# Reading a minibinder's interface on asparaginase, one edit at a time

What does this binder cover? Picture a patch of target built from an N-terminal strand, the loops beside it and the faces of nearby helices. Much of it is nonpolar, with lysines and arginines dotted around.

The target is asparaginase from Colletotrichum siamense, an enzyme that breaks asparagine down to aspartate and ammonia; the sequence may be a single domain. Everything said here about structure or binding comes from a structure prediction model, not from a laboratory test.

Target sequence: MVNITSQILTSPSNKFSPDLLRDGLPRVDIVYSHTGSDGAIVRACVAAGARGIVSAGFGPGLGTPAEIAAFGEAIEDSNGQVTVVQSSRLGAGVVVDSKQHQKLGIIAGNDLNPQKARILLALCLANSWTHDQIRKTFELA

Starting binder, 64 residues: DDDDRELYIDPAFGPAPDRNGRPRRAIFFNARARRPGGPPREATFALDDDDFTDEDVLERLREV

The predicted pose of the binder on its target:
Amino acid sequence: MVNITSQILTSPSNKFSPDLLRDGLPRVDIVYSHTGSDGAIVRACVAAGARGIVSAGFGPGLGTPAEIAAFGEAIEDSNGQVTVVQSSRLGAGVVVDSKQHQKLGIIAGNDLNPQKARILLALCLANSWTHDQIRKTFELA
Amino acid sequence: DDDDRELYIDPAFGPAPDRNGRPRRAIFFNARARRPGGPPREATFALDDDDFTDEDVLERLREV
């Protein structure tokens, strides 16, 4: 068994820049799902400079097929520089981490409500953490 | 504002009671600061309400 402390994911890159204290945290938006949701709001968030997007999806944390496709495009087109975290508009309950979401690179937000997932993601992005480091943060409580 | 400080943060989430004693999730972050010629400083903060803002976080970090 490899000792987890010898495999520390806390890299030198978790240094917080003084410019972020002046300029603010990385932009993270929340996208609220409804039965008619399409990808337009997701694309607007990306165009506005979002570094992260939290999906306030249906009960188990799913969005519409059009929204999910748009999240996948946001991740792909940015080469992973936009991070998407799955949450639920119900504000409670552990989200379902589907194979489809994993393939697209969507991170499951555990049982965090969208507001808390947004702040946690912004802090992770402020550290310039990798996708794996961010995913791990949302898995560990 | 101390532009020459080095600041490290370690965000996480976990349980915390609300004002009514019911369990809920809070965001935690440990902040460590190092200034030239100064002692190291460290603090841990909790954001346990849903109405906190980015400025609430930044204000806490500035205090380290």
């Amino acid at each position: 068994m490899v000792n987890i402390t010898s495999q520390i994911l806390t890299s030198p890159s978790n240094k917080f820049s003084p410019d972020l204290l002046r300029d603010g945290l990385p932009r993270v938006d929340i996208v609220y799902s409804h039965t008619g949701s399409d990808g337009a709001i997701v694309r607007a968030c990306v165009a506005a400079g979002a570094r992260g997007i939290v999906s306030a999806g249906f009960g188990p944390g799913l969005g519409t097929p059009a929204e999910i496709a748009a999240f996948g495009e946001a991740i792909e087109d940015s080469n992973g520089q936009v991070t998407v975290v799955q949450s639920s508009r119900l504000g409670a309950g552990v989200v379902v981490d589907s194979k489809q979401h994993q393939k697209l690179g969507i991170i499951a937000g555990n049982d965090l409500n969208p507001q808390k997932a947004r702040i946690l993601l912004a802090l992770c992005l402020a550290n310039s953490w990798t996708h794996d480091q961010i995913r791990k943060t949302f898995e560990l409580a | 504002d101390d532009d020459d400080r080095e600041l490290y943060i370690d965000p996480a989430f976990g349980p915390a009671p609300d004002r009514n004693g019911r369990p809920r999730r809070a965001i935690f972050f440990n902040a460590r600061a190092r200034r030239p010629g100064g002692p190291p400083r460290e603090a841990t903060f909790a954001l346990d309400d849903d109405d906190f803002t980015d400025e609430d976080v930044l204000e806490r970090l500035r205090e380290v």

The binder's first strand runs past target residues Thr5 to Ile8 and Asn14 to Phe16. Its second strand and a loop face Asp111 to Leu120, and its helix sits over Leu21 to Leu25. Each round edits the running best, which changes only when an edit is predicted to improve on it.

## 1. p.Tyr8Ser/p.Ile27Ala

On the binder's first strand, Tyr8 lies against target Asn14 and Lys15. On the second, Ile27 touches Leu112, Lys116, Ile119 and Leu120. Would trimming both side chains hurt how this binder sticks to the target?

Prediction: No, likely no real effect, so the running best stays. Ser8 only grazes the target and Ala27 keeps just Leu112. The contacts don't explain why so much lost surface costs so little.

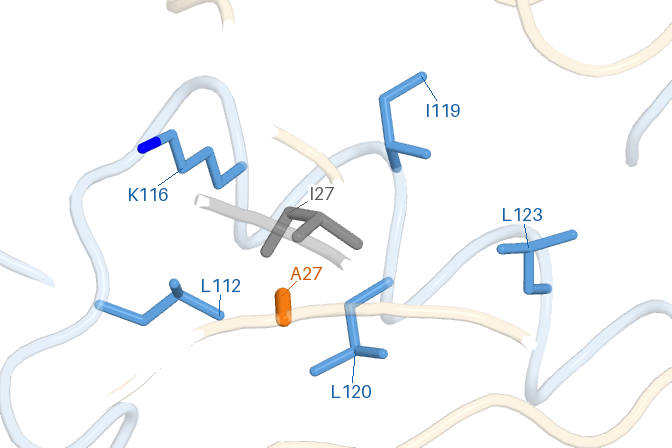
p.Ile27Ala near target Leu112, Lys116, Ile119, Leu120 and Leu123, with the old side chain gray, the new one orange and the target blue. These views use one predicted model apiece and draw its polar contacts as dashes; the text counts only contacts that most of the models share.

## 2. p.Pro11Ile/p.Phe52Ile

Pro11, on the first strand, rests on target Leu123 and Trp129. Phe52, in a loop, covers Lys116 and Ile119, and its backbone hydrogen-bonds to Gln115. Does binding survive this pair intact?

Prediction: Yes, and it improves; the pair is carried forward. The pose shifts: Ile11 now meets Leu120 and Trp129, while Ile52 keeps only Ile119. Isoleucine's nonpolar side chain probably suits Leu120, though the two edits can't be separated.

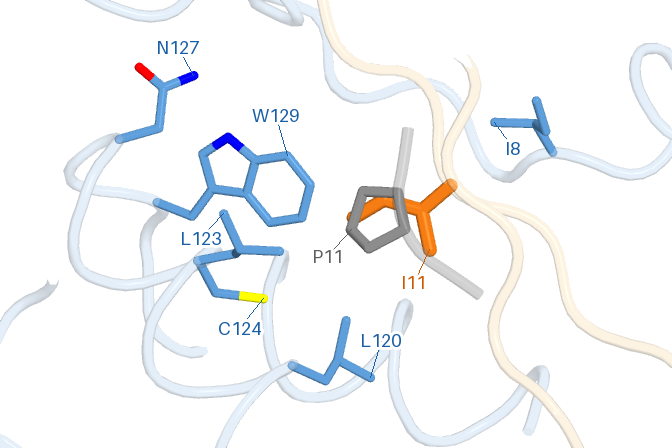
p.Pro11Ile near target Ile8, Leu120, Leu123, Cys124, Asn127 and Trp129.

## 3. p.Ile9Leu/p.Ala12Phe

Ile9 pairs backbone to backbone with target Asn14 and packs against Phe16. Ala12, further along the strand, just brushes Ile8. What is the expected binding outcome of changing both?

Prediction: Probably diminished binding; the running best stays. Leu9 reaches Phe16 and Leu123, but its backbone bond moves to Asn127. Phe12 presses on Gln7 and Leu9. The much larger ring at 12 may disturb the strand's pairing.

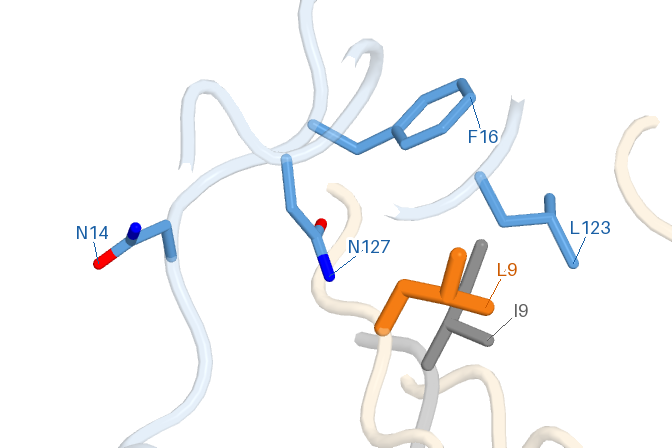
p.Ile9Leu near target Asn14, Phe16, Leu123 and Asn127.

## 4. p.Leu7Trp/p.Asp50Thr

Leu7 pairs its backbone with target Phe16 and nestles against Phe16 and Leu21. Asp50, in a loop, hydrogen-bonds to Asn113 and forms a salt bridge with Lys116. Characterise the binding outcome of this edit.

Prediction: Impaired binding, so nothing is carried forward. Trp7 keeps Leu7's contacts and adds Pro18, but Thr50 makes no lasting contact and the pose shifts. The likeliest reason is the missing negative charge near Lys116.

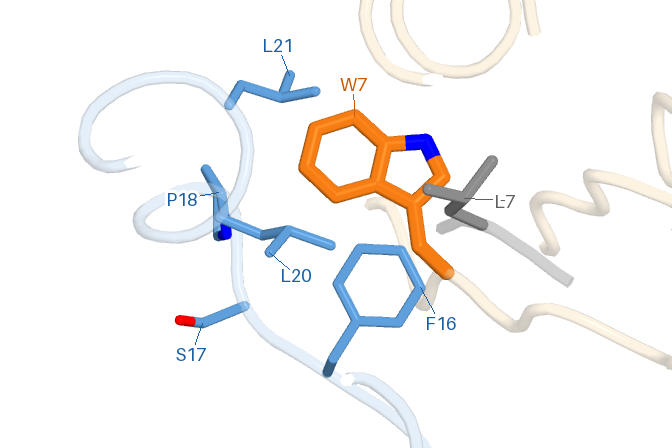
p.Leu7Trp near target Phe16, Ser17, Pro18, Leu20 and Leu21.

## 5. p.Pro15Glu/p.Pro23Leu

Pro15, late in the first strand, and Pro23, at the start of the second, have no lasting contact with the target. Would replacing both prolines hurt how this binder sticks?

Prediction: No, it should help, actually, and both edits join the running best. Glu15 pairs backbone to backbone with target Asn3, and Leu23 grazes Met1. Nearby, Ile11 and Phe13 gain backbone bonds to Ile8 and Thr5. Proline lacks the backbone N–H other residues have, so its removal may ease this pairing.

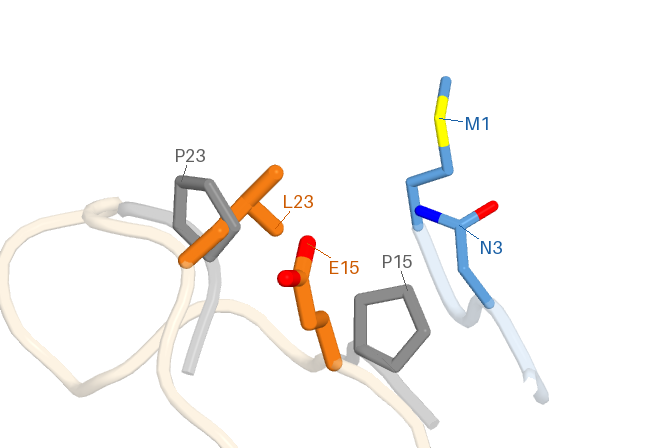
p.Pro15Glu and p.Pro23Leu near target Met1 and Asn3.

## 6. p.Ala26Met/p.Leu47Tyr

Ala26, on the second strand, skims target Lys116. Leu47, on the third, packs against Ile119. Does binding survive the two larger side chains intact?

Prediction: No, it weakens, and the running best stays. Met26 still only skims Lys116, and Tyr47 swaps Ile119 for a glancing touch of the same lysine. Neighbouring Arg25 loses its backbone bond to Lys116. Losing leucine's nonpolar match with Ile119 may contribute.

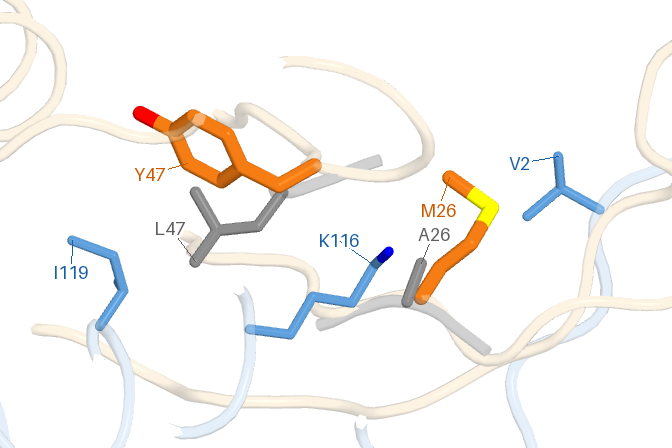
p.Leu47Tyr and p.Ala26Met near target Val2, Lys116 and Ile119.

## 7. p.Asp3Leu/p.Leu47Glu

Asp3, in the binder's opening loop, touches target Pro18. Leu47 again starts out against Ile119. What is the expected binding outcome when one gives up its charge and the other acquires one?

Prediction: Probably much diminished binding; the running best stays. Leu3 lies against Arg22 and Glu47 against Lys116. Glutamate's charge should suit that lysine, so the loss more likely reflects the missing contact with Ile119, or the change at 3.

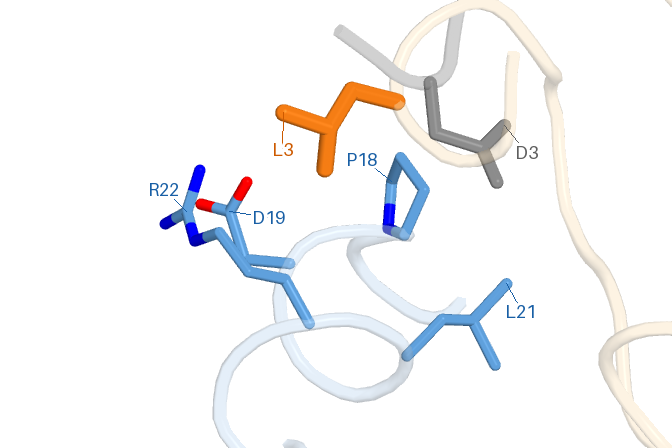
p.Asp3Leu near target Pro18, Asp19, Leu21 and Arg22.

## 8. p.Leu7Phe/p.Ala12Met

Leu7 holds target Phe16 and Leu21, as before, and Ala12 now sits against Gln7. Characterise the binding outcome of enlarging both.

Prediction: Strongly impaired binding, with no change to the running best. Phe7 keeps its contacts and adds Pro18; Met12 moves to Leu9. Yet Arg5 loses Leu21, and Ile9 and Asp10 lose their bonds to Asn14. The extra bulk may be pushing neighbours out of place.

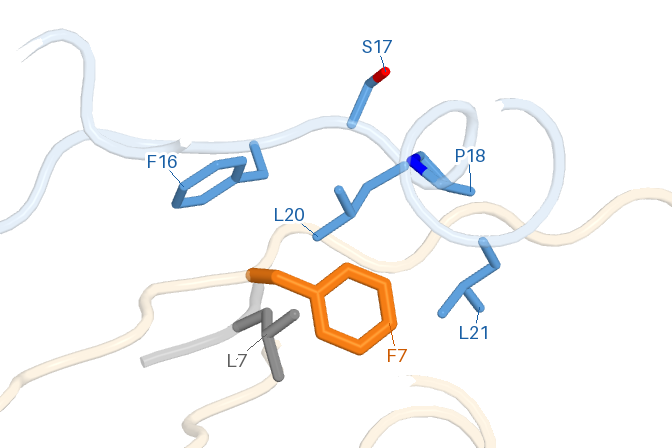
p.Leu7Phe near target Phe16, Ser17, Pro18, Leu20 and Leu21.

## 9. p.Asp50Gly/p.Leu58Thr

Asp50 bonds to target Asn113 and Lys116. Leu58, on the helix, packs into Leu20, Leu21 and Leu25. Would this edit hurt how the binder sticks?

Prediction: Yes, it's predicted to hurt badly, so the running best stays. Gly50 touches nothing lastingly, and Thr58 keeps only Gly24. Threonine is smaller and more polar than leucine, probably a poor match for a cluster of leucines.

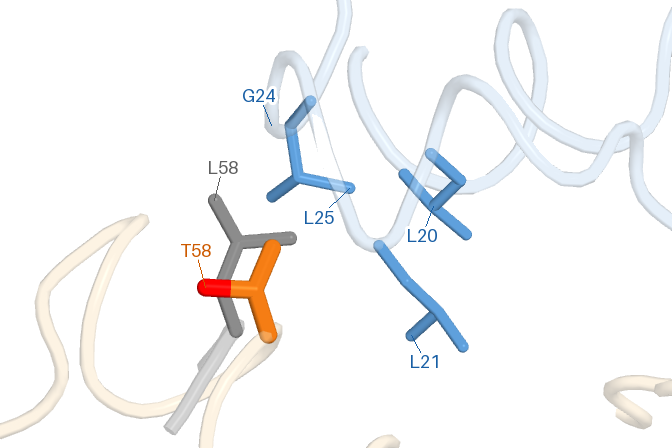
p.Leu58Thr near target Leu20, Leu21, Gly24 and Leu25.

## 10. p.Ala12Ile/p.Arg62Ile

Ala12 sits against target Gln7. Arg62, near the helix's end, packs on Leu21 and its side chain hydrogen-bonds to that residue's backbone. Does binding survive two isoleucines intact?

Prediction: No, it weakens; neither is kept. Ile12 merely brushes Gln7 and Ile8. Ile62 still covers Leu21 but loses the hydrogen bond, which an isoleucine side chain cannot make. That may be part of the cost.

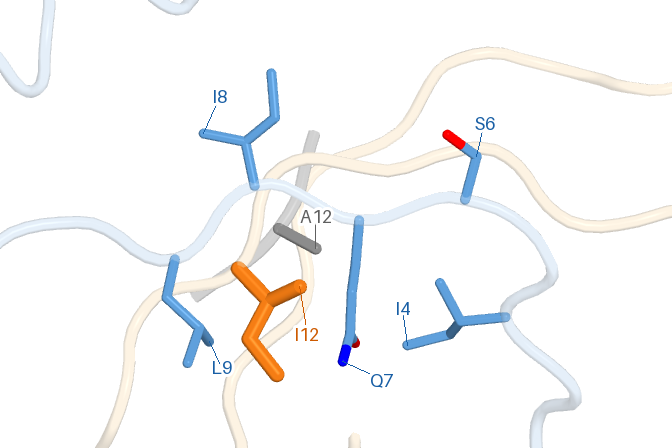
p.Ala12Ile near target Ile4, Ser6, Gln7, Ile8 and Leu9.

## 11. p.Phe13Leu/p.Asp54Arg

Phe13 fills a nonpolar pocket of target Ile8, Leu112, Leu120, Leu140 and Ala141, its backbone bonded to Thr5 and Ser6. On the helix, Asp54 touches Leu25 and forms a salt bridge with Arg118. What is the expected binding outcome?

Prediction: Probably much diminished binding; the running best stays. Leu13 loses Leu112 and Leu120. Arg54 bonds to the backbone of Leu25 and Pro26, but now sits near Arg118, where like charges probably repel.

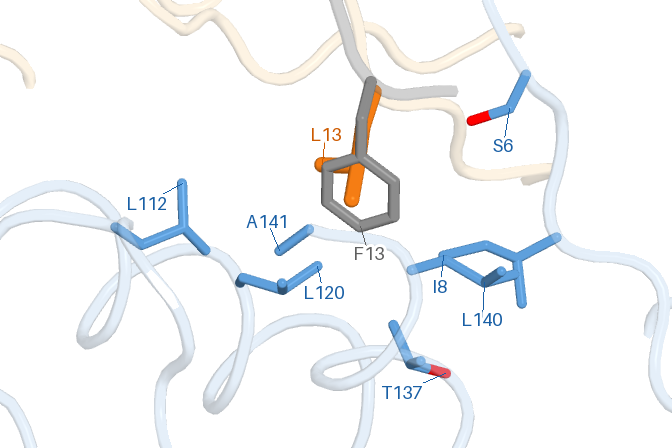
p.Phe13Leu near target Ser6, Ile8, Leu112, Leu120, Thr137, Leu140 and Ala141.

## 12. p.Pro40Leu/p.Ile52His

Pro40, in a loop, has no lasting contact with the target, and Ile52 barely reaches Ile119. Characterise the binding outcome of this edit.

Prediction: Improved binding, and both edits are carried forward. Leu40 still makes no lasting contact, and His52 brushes Ile119 just as lightly. The contacts don't explain the gain, nor show which edit brings it.

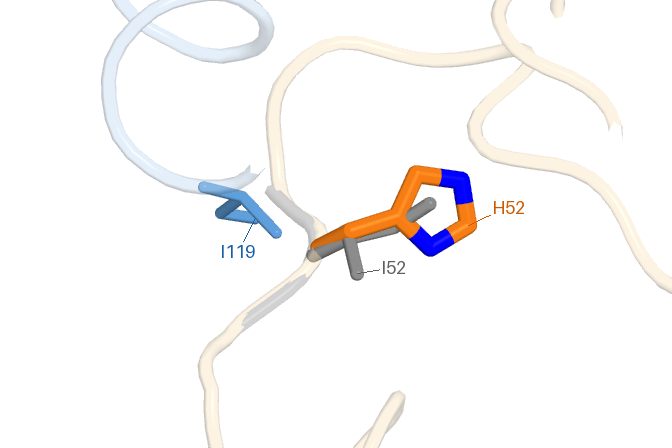
p.Ile52His near target Ile119.

## 13. p.Arg5Lys/p.Ala16Arg

Arg5, in the opening loop, lies against target Leu21; Ala16, late in the first strand, skims Met1 and Val2. Would this edit hurt how the binder sticks?

Prediction: Yes, it's predicted to hurt, and the running best stays. Lys5 only grazes Pro18 and Leu21, while Arg16 settles on Val2. Lysine keeps the charge at 5 but not the firm contact, which may matter.

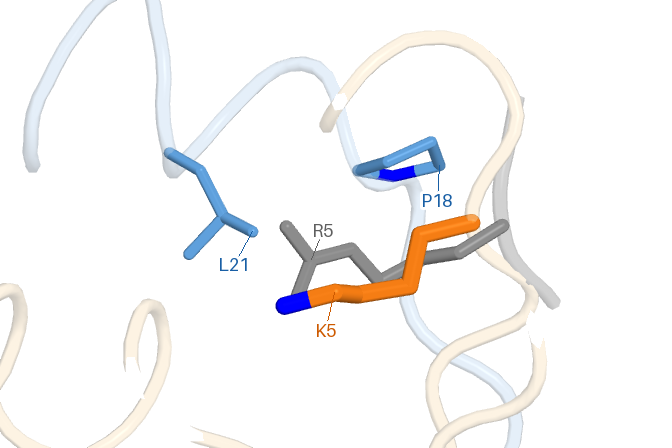
p.Arg5Lys near target Pro18 and Leu21.

## 14. p.Ala12Ile/p.Ile27Ser

Ala12 skims target Ile4, Ser6 and Gln7. Ile27 packs against Leu112, Lys116 and Leu120. Does binding survive this pair intact?

Prediction: No, it weakens a great deal; the running best stays. The pose shifts, Ile12 presses on Gln7 and Leu9, and Ser27 scarcely meets Ala141. Serine is small and polar, so it probably cannot replace isoleucine against those leucines.

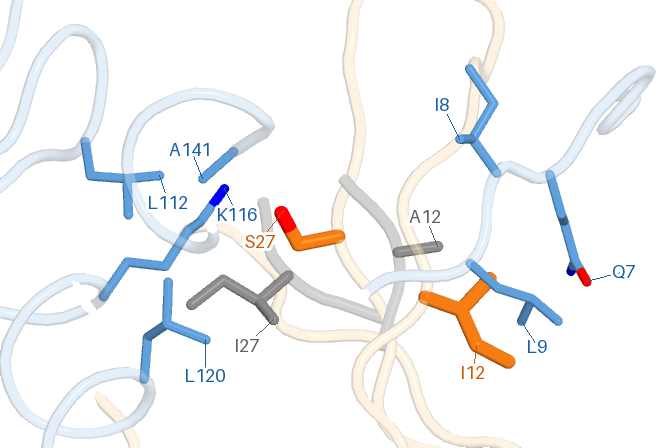
p.Ala12Ile and p.Ile27Ser near target Gln7, Ile8, Leu9, Leu112, Lys116, Leu120 and Ala141.

## 15. p.Leu7Val/p.Asp54Thr

Leu7 packs on target Phe16 and Leu21; Asp54 holds Leu25 and its salt bridge with Arg118. What is the expected binding outcome of shortening one and neutralising the other?

Prediction: Probably much diminished binding, so nothing is kept. Val7 keeps its backbone bond to Phe16 but packs only on Leu21. Thr54 touches Leu25 and Ile119, without the charge that paired with Arg118, a likely cost.

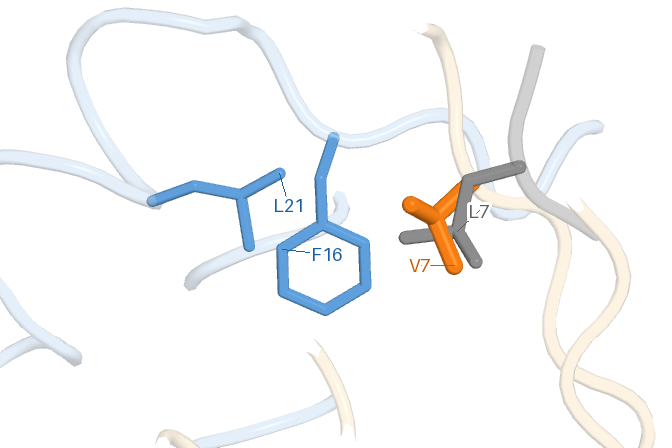
p.Leu7Val near target Phe16 and Leu21.

## 16. p.Ile9Val/p.Asp49Tyr

Ile9 pairs with target Asn14 and packs on Phe16, while loop residue Asp49 brushes Lys116. Characterise the binding outcome of this edit.

Prediction: Strongly impaired binding; the running best stays. Val9 keeps both contacts, and Tyr49 even gains Gln115 and Lys116. Elsewhere, Ile11 loses Leu120 and Phe13 its bond to Ser6. The contacts at the edited positions don't explain the size of the drop.

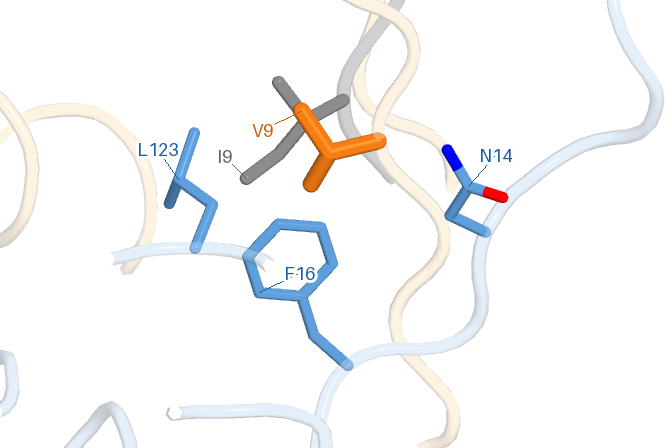
p.Ile9Val near target Asn14, Phe16 and Leu123.

## 17. p.Phe13His/p.Pro17Gln

Phe13 packs on target Leu112, Leu120, Leu140 and Ala141; Pro17, at the strand's end, grazes Met1. Would this edit hurt how the binder sticks?

Prediction: Yes, it's predicted to hurt badly, and the running best stays. His13 keeps only Leu112 and adds a side-chain bond to the backbone of Thr137. Gln17 grazes Met1 as before. Histidine is more polar than phenylalanine, probably a poor fit here.

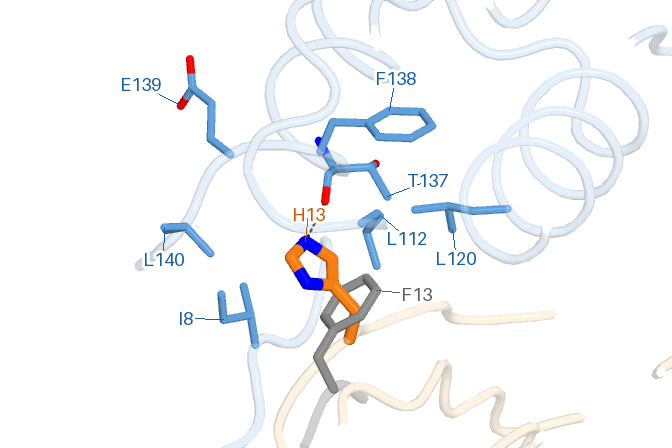
p.Phe13His near target Ile8, Leu112, Leu120, Thr137, Phe138, Glu139 and Leu140.

## The design that remains

The overall best is the running best from round 12, carrying p.Pro11Ile, p.Pro15Glu, p.Pro23Leu, p.Pro40Leu and p.Phe52His. It is predicted to bind far better than the start.

Final design: DDDDRELYIDIAFGEAPDRNGRLRRAIFFNARARRPGGPLREATFALDDDDHTDEDVLERLREV

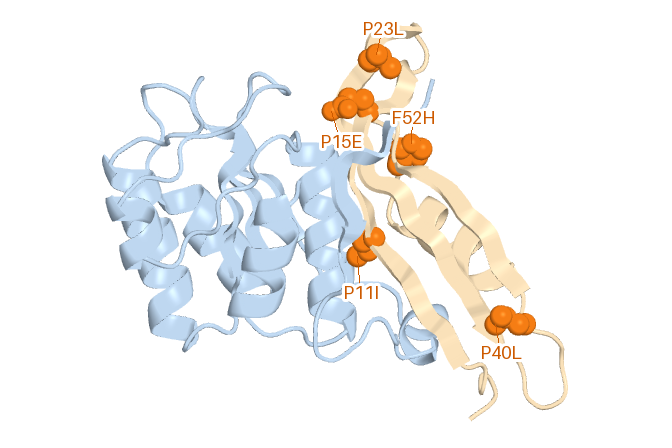
The whole final complex, target pale blue and binder pale orange, with side chains that differ from the start as orange spheres.

## What does this target want from a binder?

The predictions favor a nonpolar first strand whose backbone pairs with the target. Keep leucine at 7, against Phe16 and Leu21, and isoleucine at 9; every substitute tried there came out worse, though always with a partner edit. Keep phenylalanine at 13, in the pocket around Leu112, Leu120 and Leu140. Isoleucine at 11 and glutamate at 15 belong to favored pairs. Avoid enlarging Ala12: phenylalanine, methionine and isoleucine all appear in weakened designs.

Elsewhere, favor leucine at 47 and 58, and a nonpolar residue at 27, where alanine came out even in the starting design but serine appears in a far weaker one. Favor aspartate at 50 and 54, near Lys116 and Arg118, and avoid a positive charge at 54. Arginine looks preferable at 5 and 62, both beside Leu21. Position 52 seems more forgiving. Since every round paired two edits, each of these lessons is a lead to test alone, not a settled rule.